Target: PaaI family thioesterase, with sequence MKETNSSILKLVGNDHFSTYCHIELLDVSPGYAKARMLISNEHLNGFGTVHGGAIFTLADFVFGSASTAHGRIAVAINCSIAYLKAAKQGYLTAEAKEIYIGYKLATYIVTITNEENEPIATFQGTAYRKGEKIEELIA

Starting nanobody (numbered sequentially): QVQLVESGGGLVRTGGSLRLSCAASGSTSYLQSFKWYRQAPGLQREWIATIYLNGIVNYASSVEGRFTGSRENEETVYLYLNNLEPEDTAVYYCEVYSLRSKEFYWGQGTQVTVSS

In silico complex, binder last:
């Protein structure tokens, strides 16, 4: 079973920026996360397509969720993103998968797709894993 | 399983107000955000508002300033409809996602009719 851990729910519930971006967690377990983002006018650039920064935020959200789901605090140290296709409306879905985890470092790939399951972006991130556990820092 | 029931719809004159509610029952642990949608005859379903666990509410531009969402608890949300116009006539639906079941649930909807 992987149900959402209450510590992870508290982190998501206090994440003001992801809420501002209309991001909703769909699944999370150690090394895995999935979320969707409802595109709104606030996401759009001057051409009427989703801003690259919004897409990055969605990718970063699932990357962070997947890495912290192991129970230790993890912080991003390197991220890169490639934008493959423009989006205008509907939901974007992001899925993070772990490709490596060690004592101090973990690396993830994120794919973002539209409602037709077409690739919108790909993202790679590396997290530094701290010694502290999430439970020790969440009141 | 989660069941959603919307209520509070009805007939109101232009400029009037209504309060819609959406109540979840069943296996309601780990419910995420509630969303309000509406659908007028012959049109596609339109997103209206998302009400998050932390109390933040995002609104569609078409209703911002007139509609207010709120969350009573993990199972119940409201949508306050103010300054209603005939174009607001629609069936109003709520949706919720459960991290426990990893499924979306919808209510049957409640009719709002705004007369001139």
């Amino acid at each position: 079973m992987k149900e959402t851990n209450s510590s992870i729910l508290k982190l998501v519930g206090n994440d003001h920026f992801s809420t501002y971006c209309h991001i909703e967690l769909l699944d999370v377990s150690p090394g895995y996360a999935k979320a969707r983002m409802l595109i709104s006018n606030e996401h759009l650039n001057g051409f009427g397509t989703v801003h690259g920064g919004a897409i990055f935020t969605l990718a970063d959200f699932v990357f962070g969720s997947a890495s912290t789901a192991h129970g230790r605090i993890a912080v991003a140290i390197n991220c890169s993103i490639a934008y493959l296709k423009a989006a205008k409306q509907g939901y974007l879905t992001a899925e993070a998968k772990e490709i490596y985890i060690g004592y101090k470092l973990a690396t993830y790939i994120v794919t973002i797709t539209n409602e037709e399951n077409e690739p919108i972006a790909t993202f790679q991130g590396t997290a530094y894993r701290k010694g502290e556990k999430i439970e020790e820092l969440i009141a | 399983q989660v069941q959603l029931v919307e209520s509070g719809g009805g007939l109101v004159r232009t400029g009037g107000s209504l309060r819609l509610s959406c109540a979840a029952s069943g296996s309601t642990s780990y419910l995420q955000s509630f969303k309000w949608y509406r659908q007028a005859p012959g049109l596609q379903r339109e997103w209206i508002a998302t009400i998050y666990l932390n109390g933040i509410v995002n609104y569609a531009s078409s209703v911002e300033g007139r509609f207010t969402g709120s969350r009573e608890n993990e199972e119940t949300v409201y949508l306050y409809l103010n300054n209603l116009e005939p174009e607001d006539t629609a069936v109003y639906y709520c949706e919720v996602y459960s991290l426990r079941s990893k499924e979306f649930y919808w209510g049957q909807g409640t009719q709002v009719t705004v007369s001139s």

All structures and binding changes were computed predictions, not laboratory measurements.

## Variant 1

Ser33His in CDR1 and Asn54Ala in CDR2 gave a predicted loss against the starting design, which remained the baseline. His33 kept the hydrogen bond to target Glu24, and Ala54 still bonded to target Gly13 through its backbone. Binder Trp47 lost its packing against target His22, but the contacts did not clearly explain the result.

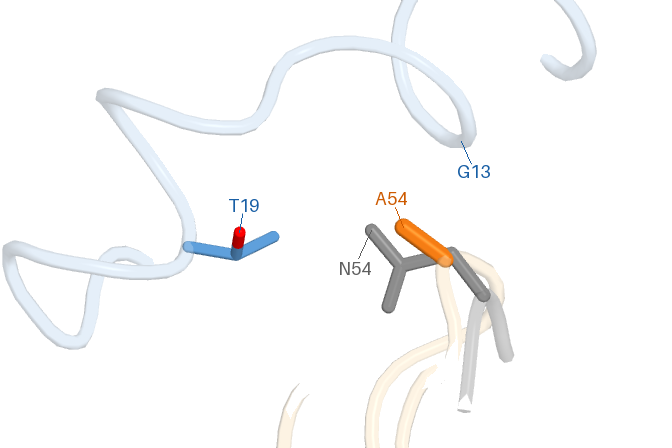
Asn54Ala beside target Gly13 and Thr19, with the old side chain in gray, the new one in orange and target residues in blue. The close-ups each come from a single predicted structure, whose polar contacts are dashed; the description keeps to bonds found in a majority of the models.

## Variant 2

With Tyr52Val, Tyr97Arg, Leu99Pro and Phe104Ile, computed binding went down sharply. No reliable pose emerged. In the baseline, Tyr52 had rested on target Thr19, and the other three, all in CDR3, had surrounded target Leu26. Disrupting that hydrophobic cluster was a plausible cause.

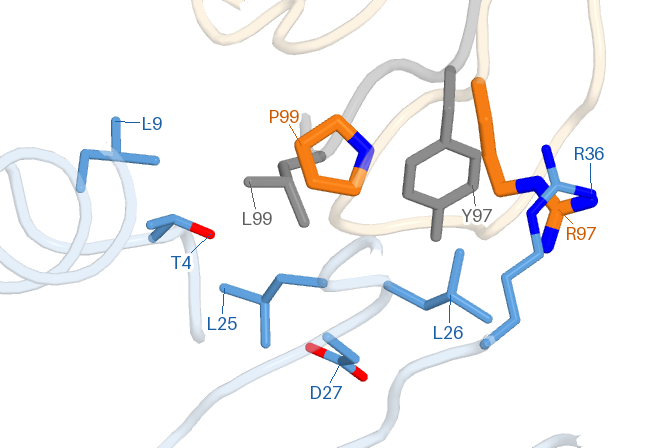
Leu99Pro and Tyr97Arg overlaid on the baseline pose, near target Leu9, Leu25 and Leu26.

## Variant 3

Ser33Gly and Asn54Asp produced a large predicted loss, and the nanobody could not be placed with confidence. Glycine had no hydroxyl to offer target Glu24. Aspartate, lacking asparagine's amide donor, may have been a poor partner for the backbone of target Gly13.

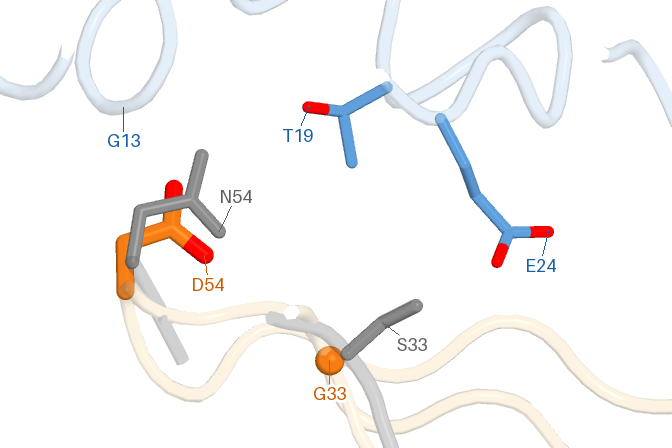
Asn54Asp and Ser33Gly overlaid on the baseline pose, near target Gly13, Thr19 and Glu24.

## Variant 4

Phe34Met, Val57Thr, Ser98Asn and Ser101Thr left computed binding essentially unchanged and were not kept. None of these CDR positions touched the target consistently, before or after. Elsewhere, binder Ser33 lost its bond to target Glu24, and binder Asn54 switched from target Gly13 to Thr19.

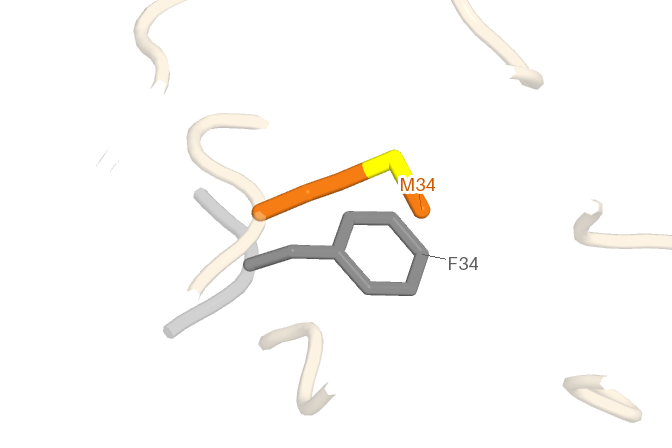
Phe34Met, with no target residue close enough to draw.

## Variant 5

Lys35His in CDR1 and Ile56Arg in CDR2 brought a large predicted gain, and this variant became the baseline. His35 replaced a salt bridge to target Glu24 with a hydrogen bond and removed a positive charge beside target Arg36. Arg56 lay against target Thr19 and Tyr20, where isoleucine had touched His16 and Thr19. Binder Asn54 now bonded to target Thr19 and the Asn14 backbone. Reduced repulsion or arginine's longer reach along the helix could have helped, but the two were not separated.

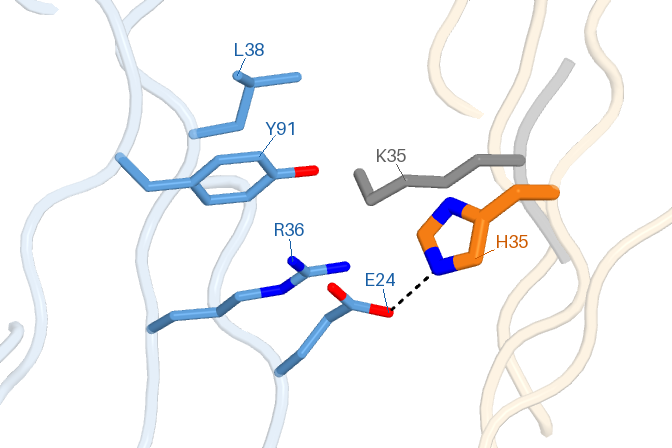
Lys35His among target Glu24, Arg36, Leu38 and Tyr91.

## Variant 6

The variant carrying Gln32Ile, His35Lys and Tyr52Trp was expected to be a stronger binder and became the next baseline. Gln32 in CDR1 had only grazed the target, whereas Ile32 packed against the helix at target Lys10 and Gly13 and bonded to Asn14 through its backbone. Trp52 covered target Thr19, His22 and Glu24 as tyrosine had, with a larger ring system.

Lys35 restored both the salt bridge to target Glu24 and the like charge near Arg36. Histidine was therefore not essential, though better packing elsewhere may have masked a cost of reverting it.

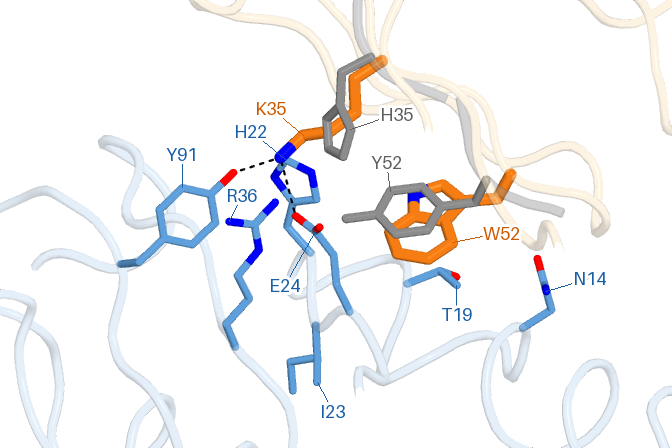
Tyr52Trp and His35Lys with target Thr19, His22, Glu24, Arg36 and Tyr91.

## Variant 7

Leu31Ser and Asn58Pro sent computed binding far down, leaving no dependable pose. Leu31 had only brushed target Lys10, but Asn58 had bonded to the backbone of target Thr19 and leaned on His22. Proline cannot donate a hydrogen bond and constrains the backbone, making it the likelier cause.

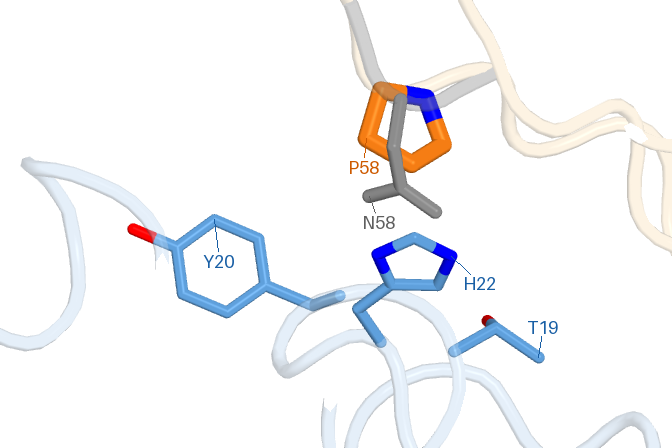
Asn58Pro overlaid on the baseline pose, near target Thr19, Tyr20 and His22.

## Variant 8

Lys35Ser, Trp52Ile, Asn54Asp and Leu99Tyr together caused a large predicted loss. The pose was uncertain, so only the old contacts were informative. The mutations altered the salt bridge to target Glu24, the aromatic cover over His22, the hydrogen bonds to Asn14 and Thr19, and the leucine nestled against target Leu9, Leu25 and Leu26. Their individual costs remained unknown.

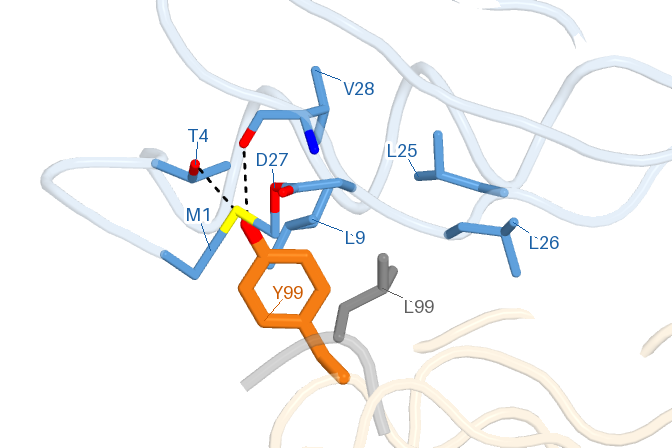
Leu99Tyr near target Leu9, Leu25, Leu26 and Asp27.

## Variant 9

With Lys35Asn, Leu53Phe, Arg56Asn and Tyr97Met, the nanobody was expected to be a much weaker binder. It had no trustworthy placement. All four original residues had engaged the target: Lys35 at Glu24 and Tyr91, Leu53 at Lys10 and Asn14, Arg56 at Thr19 and Tyr20, and Tyr97 at Leu26. The damage may have been cumulative.

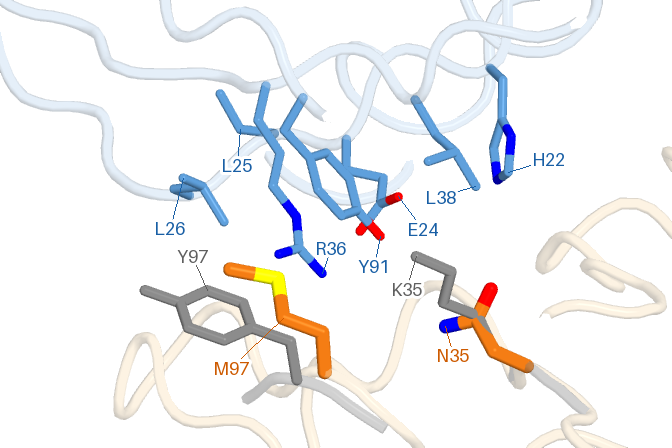
Lys35Asn and Tyr97Met overlaid on the baseline pose, near target Glu24, Leu26, Arg36 and Tyr91.

## Variant 10

Trp52Tyr and Lys102Glu lowered computed binding steeply. In CDR3, Glu102 turned a salt bridge with target Asp27 into a meeting of negative charges, a likely penalty. Tyr52 kept target Thr19 and bonded to the Ile23 backbone, but no longer covered His22 or Glu24. Binder Ile32 also lost its packing against the target helix.

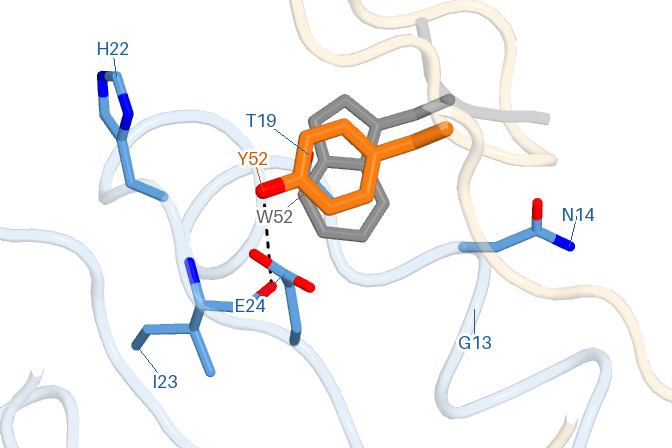
Trp52Tyr beside target Thr19, His22, Ile23 and Glu24.

## Variant 11

For Leu31Ile, Trp52Phe, Arg56Ser and Asn58Gln, the predicted loss was large. The pose shifted, and although Phe52 retained tryptophan's partners, the short Ser56 scarcely reached target Thr19 and lost Tyr20. Gln58 traded the bond to target Thr19 for bonds to His22 and the Leu38 backbone. Ile31 made no lasting contact, and binder Ile32 again lost its helix packing. The new bonds apparently did not compensate.

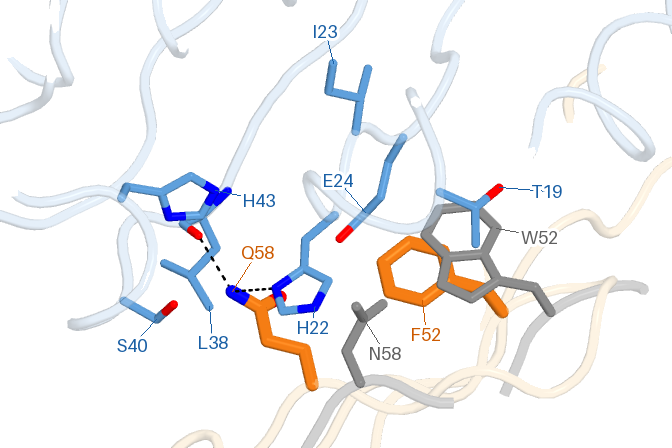
Trp52Phe and Asn58Gln with target Thr19, His22, Glu24 and Leu38.

## Variant 12

Asn54Asp and Arg56Val made for a much weaker expected binder, with no reliable pose. Both original residues had gripped the target stretch from Asn14 to Tyr20. Every variant containing Asp54 had fared this way, suggesting that the site preferred a neutral hydrogen-bond donor, although that mutation never appeared alone.

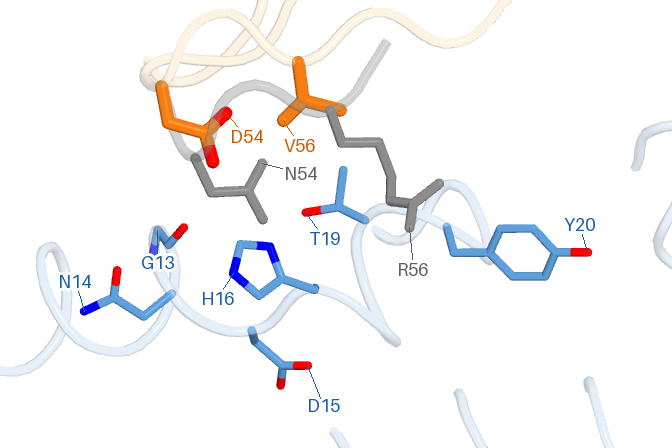
Asn54Asp and Arg56Val near target Asn14, Asp15, Thr19 and Tyr20.

## Variant 13

After Ser29Asp, Trp52Tyr, Arg56Ile and Ser98Asn, computed binding fell a long way. Position 29 lost its backbone bond to target Lys10, Tyr52 packed only against target Thr19, and Ile56 touched target His16 in place of Tyr20. Asn98 stayed out of steady contact. A salt bridge gained between binder Glu95 and target Arg36 evidently did not offset the losses.

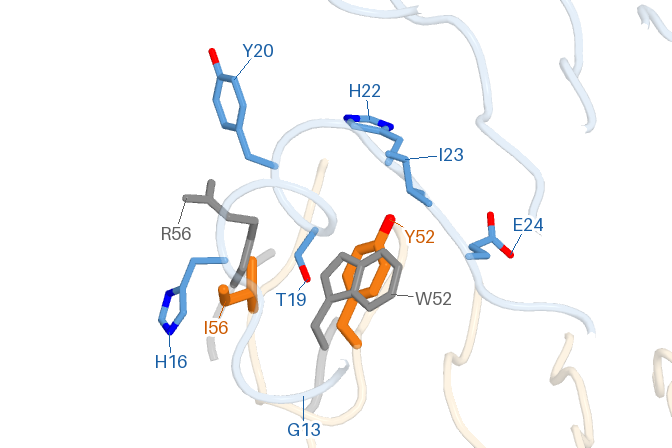
Trp52Tyr and Arg56Ile with target His16, Thr19, Tyr20 and His22.

## Variant 14

Trp52Asn and Leu53Tyr led to a large predicted loss. The small Asn52 retained only target Thr19, while Tyr53 left target Lys10 and Asn14 for Leu9. Binder Ile32 lost its packing against target Lys10 and Gly13, as in every interpretable variant that replaced Trp52. This hinted that tryptophan helped seat CDR1, though other mutations always accompanied its removal.

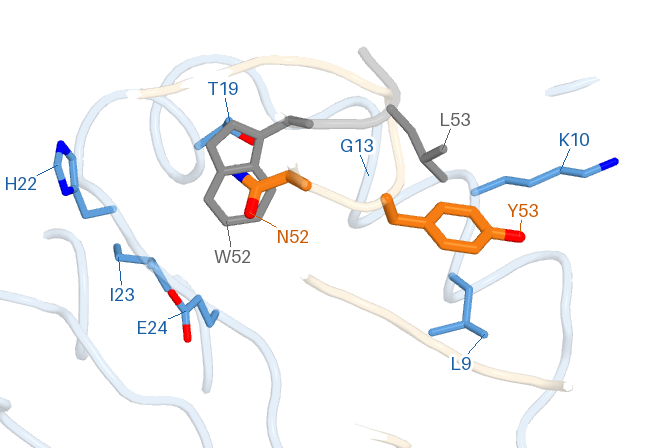
Trp52Asn and Leu53Tyr near target Leu9, Lys10, Thr19 and His22.

## Variant 15

Leu31Ile, Val57Thr, Ser98Asn and Arg100Lys raised computed binding and were all kept. In CDR3, Lys100 packed against target Glu3 and formed a salt bridge with it, where arginine had made no stable contact. The other three stayed off the interface, and Val57Thr and Ser98Asn had been part of the neutral variant 4, so Lys100 was the most plausible contributor. Indirect effects were also possible: binder Trp52 gained contact with target Ile23, and binder Arg56 with target His16.

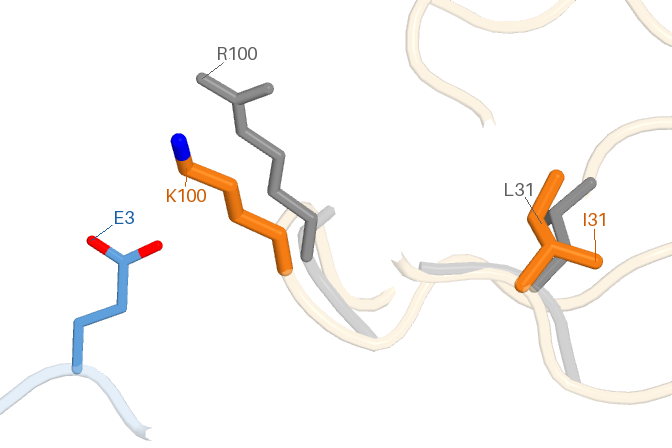
Arg100Lys and Leu31Ile with target Glu3.

## Resulting design

Variant 15 was the best overall and was expected to be a much stronger binder than the starting design. It carried Leu31Ile, Gln32Ile, Tyr52Trp, Ile56Arg, Val57Thr, Ser98Asn and Arg100Lys, with position 35 back to lysine, and its modelled interface was confident.

Final sequence: QVQLVESGGGLVRTGGSLRLSCAASGSTSYIISFKWYRQAPGLQREWIATIWLNGRTNYASSVEGRFTGSRENEETVYLYLNNLEPEDTAVYYCEVYNLKSKEFYWGQGTQVTVSS

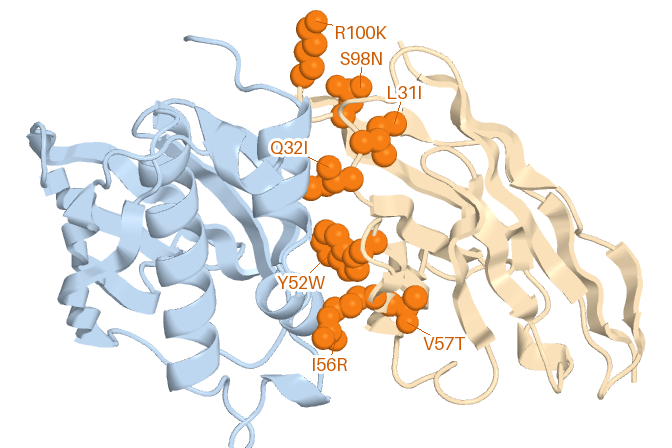
The final complex, with the target in pale blue, the binder in pale orange and side chains that differ from the start as orange spheres.

## What the predictions favored

In CDR2, the predictions favored a large aromatic, Trp52, across target Thr19 and His22 to Glu24, and a long side chain, Arg56, along target His16, Thr19 and Tyr20. The neutral amides Asn54 and Asn58 bonded to the target backbone at Asn14 and Thr19.

Hydrophobic side chains suited two further patches: binder Ile32 and Leu53 by target Lys10, and binder Tyr97 and Leu99 at target Leu26. Binder lysines 35, 100 and 102 paired with target Glu24, Glu3 and Asp27, respectively, though histidine also served at 35.

The predictions disfavored acidic residues at binder positions 54 and 102, proline at 58 or 99, and smaller side chains at 52 or 56. Because mutations always came in groups, each of these preferences was an inference.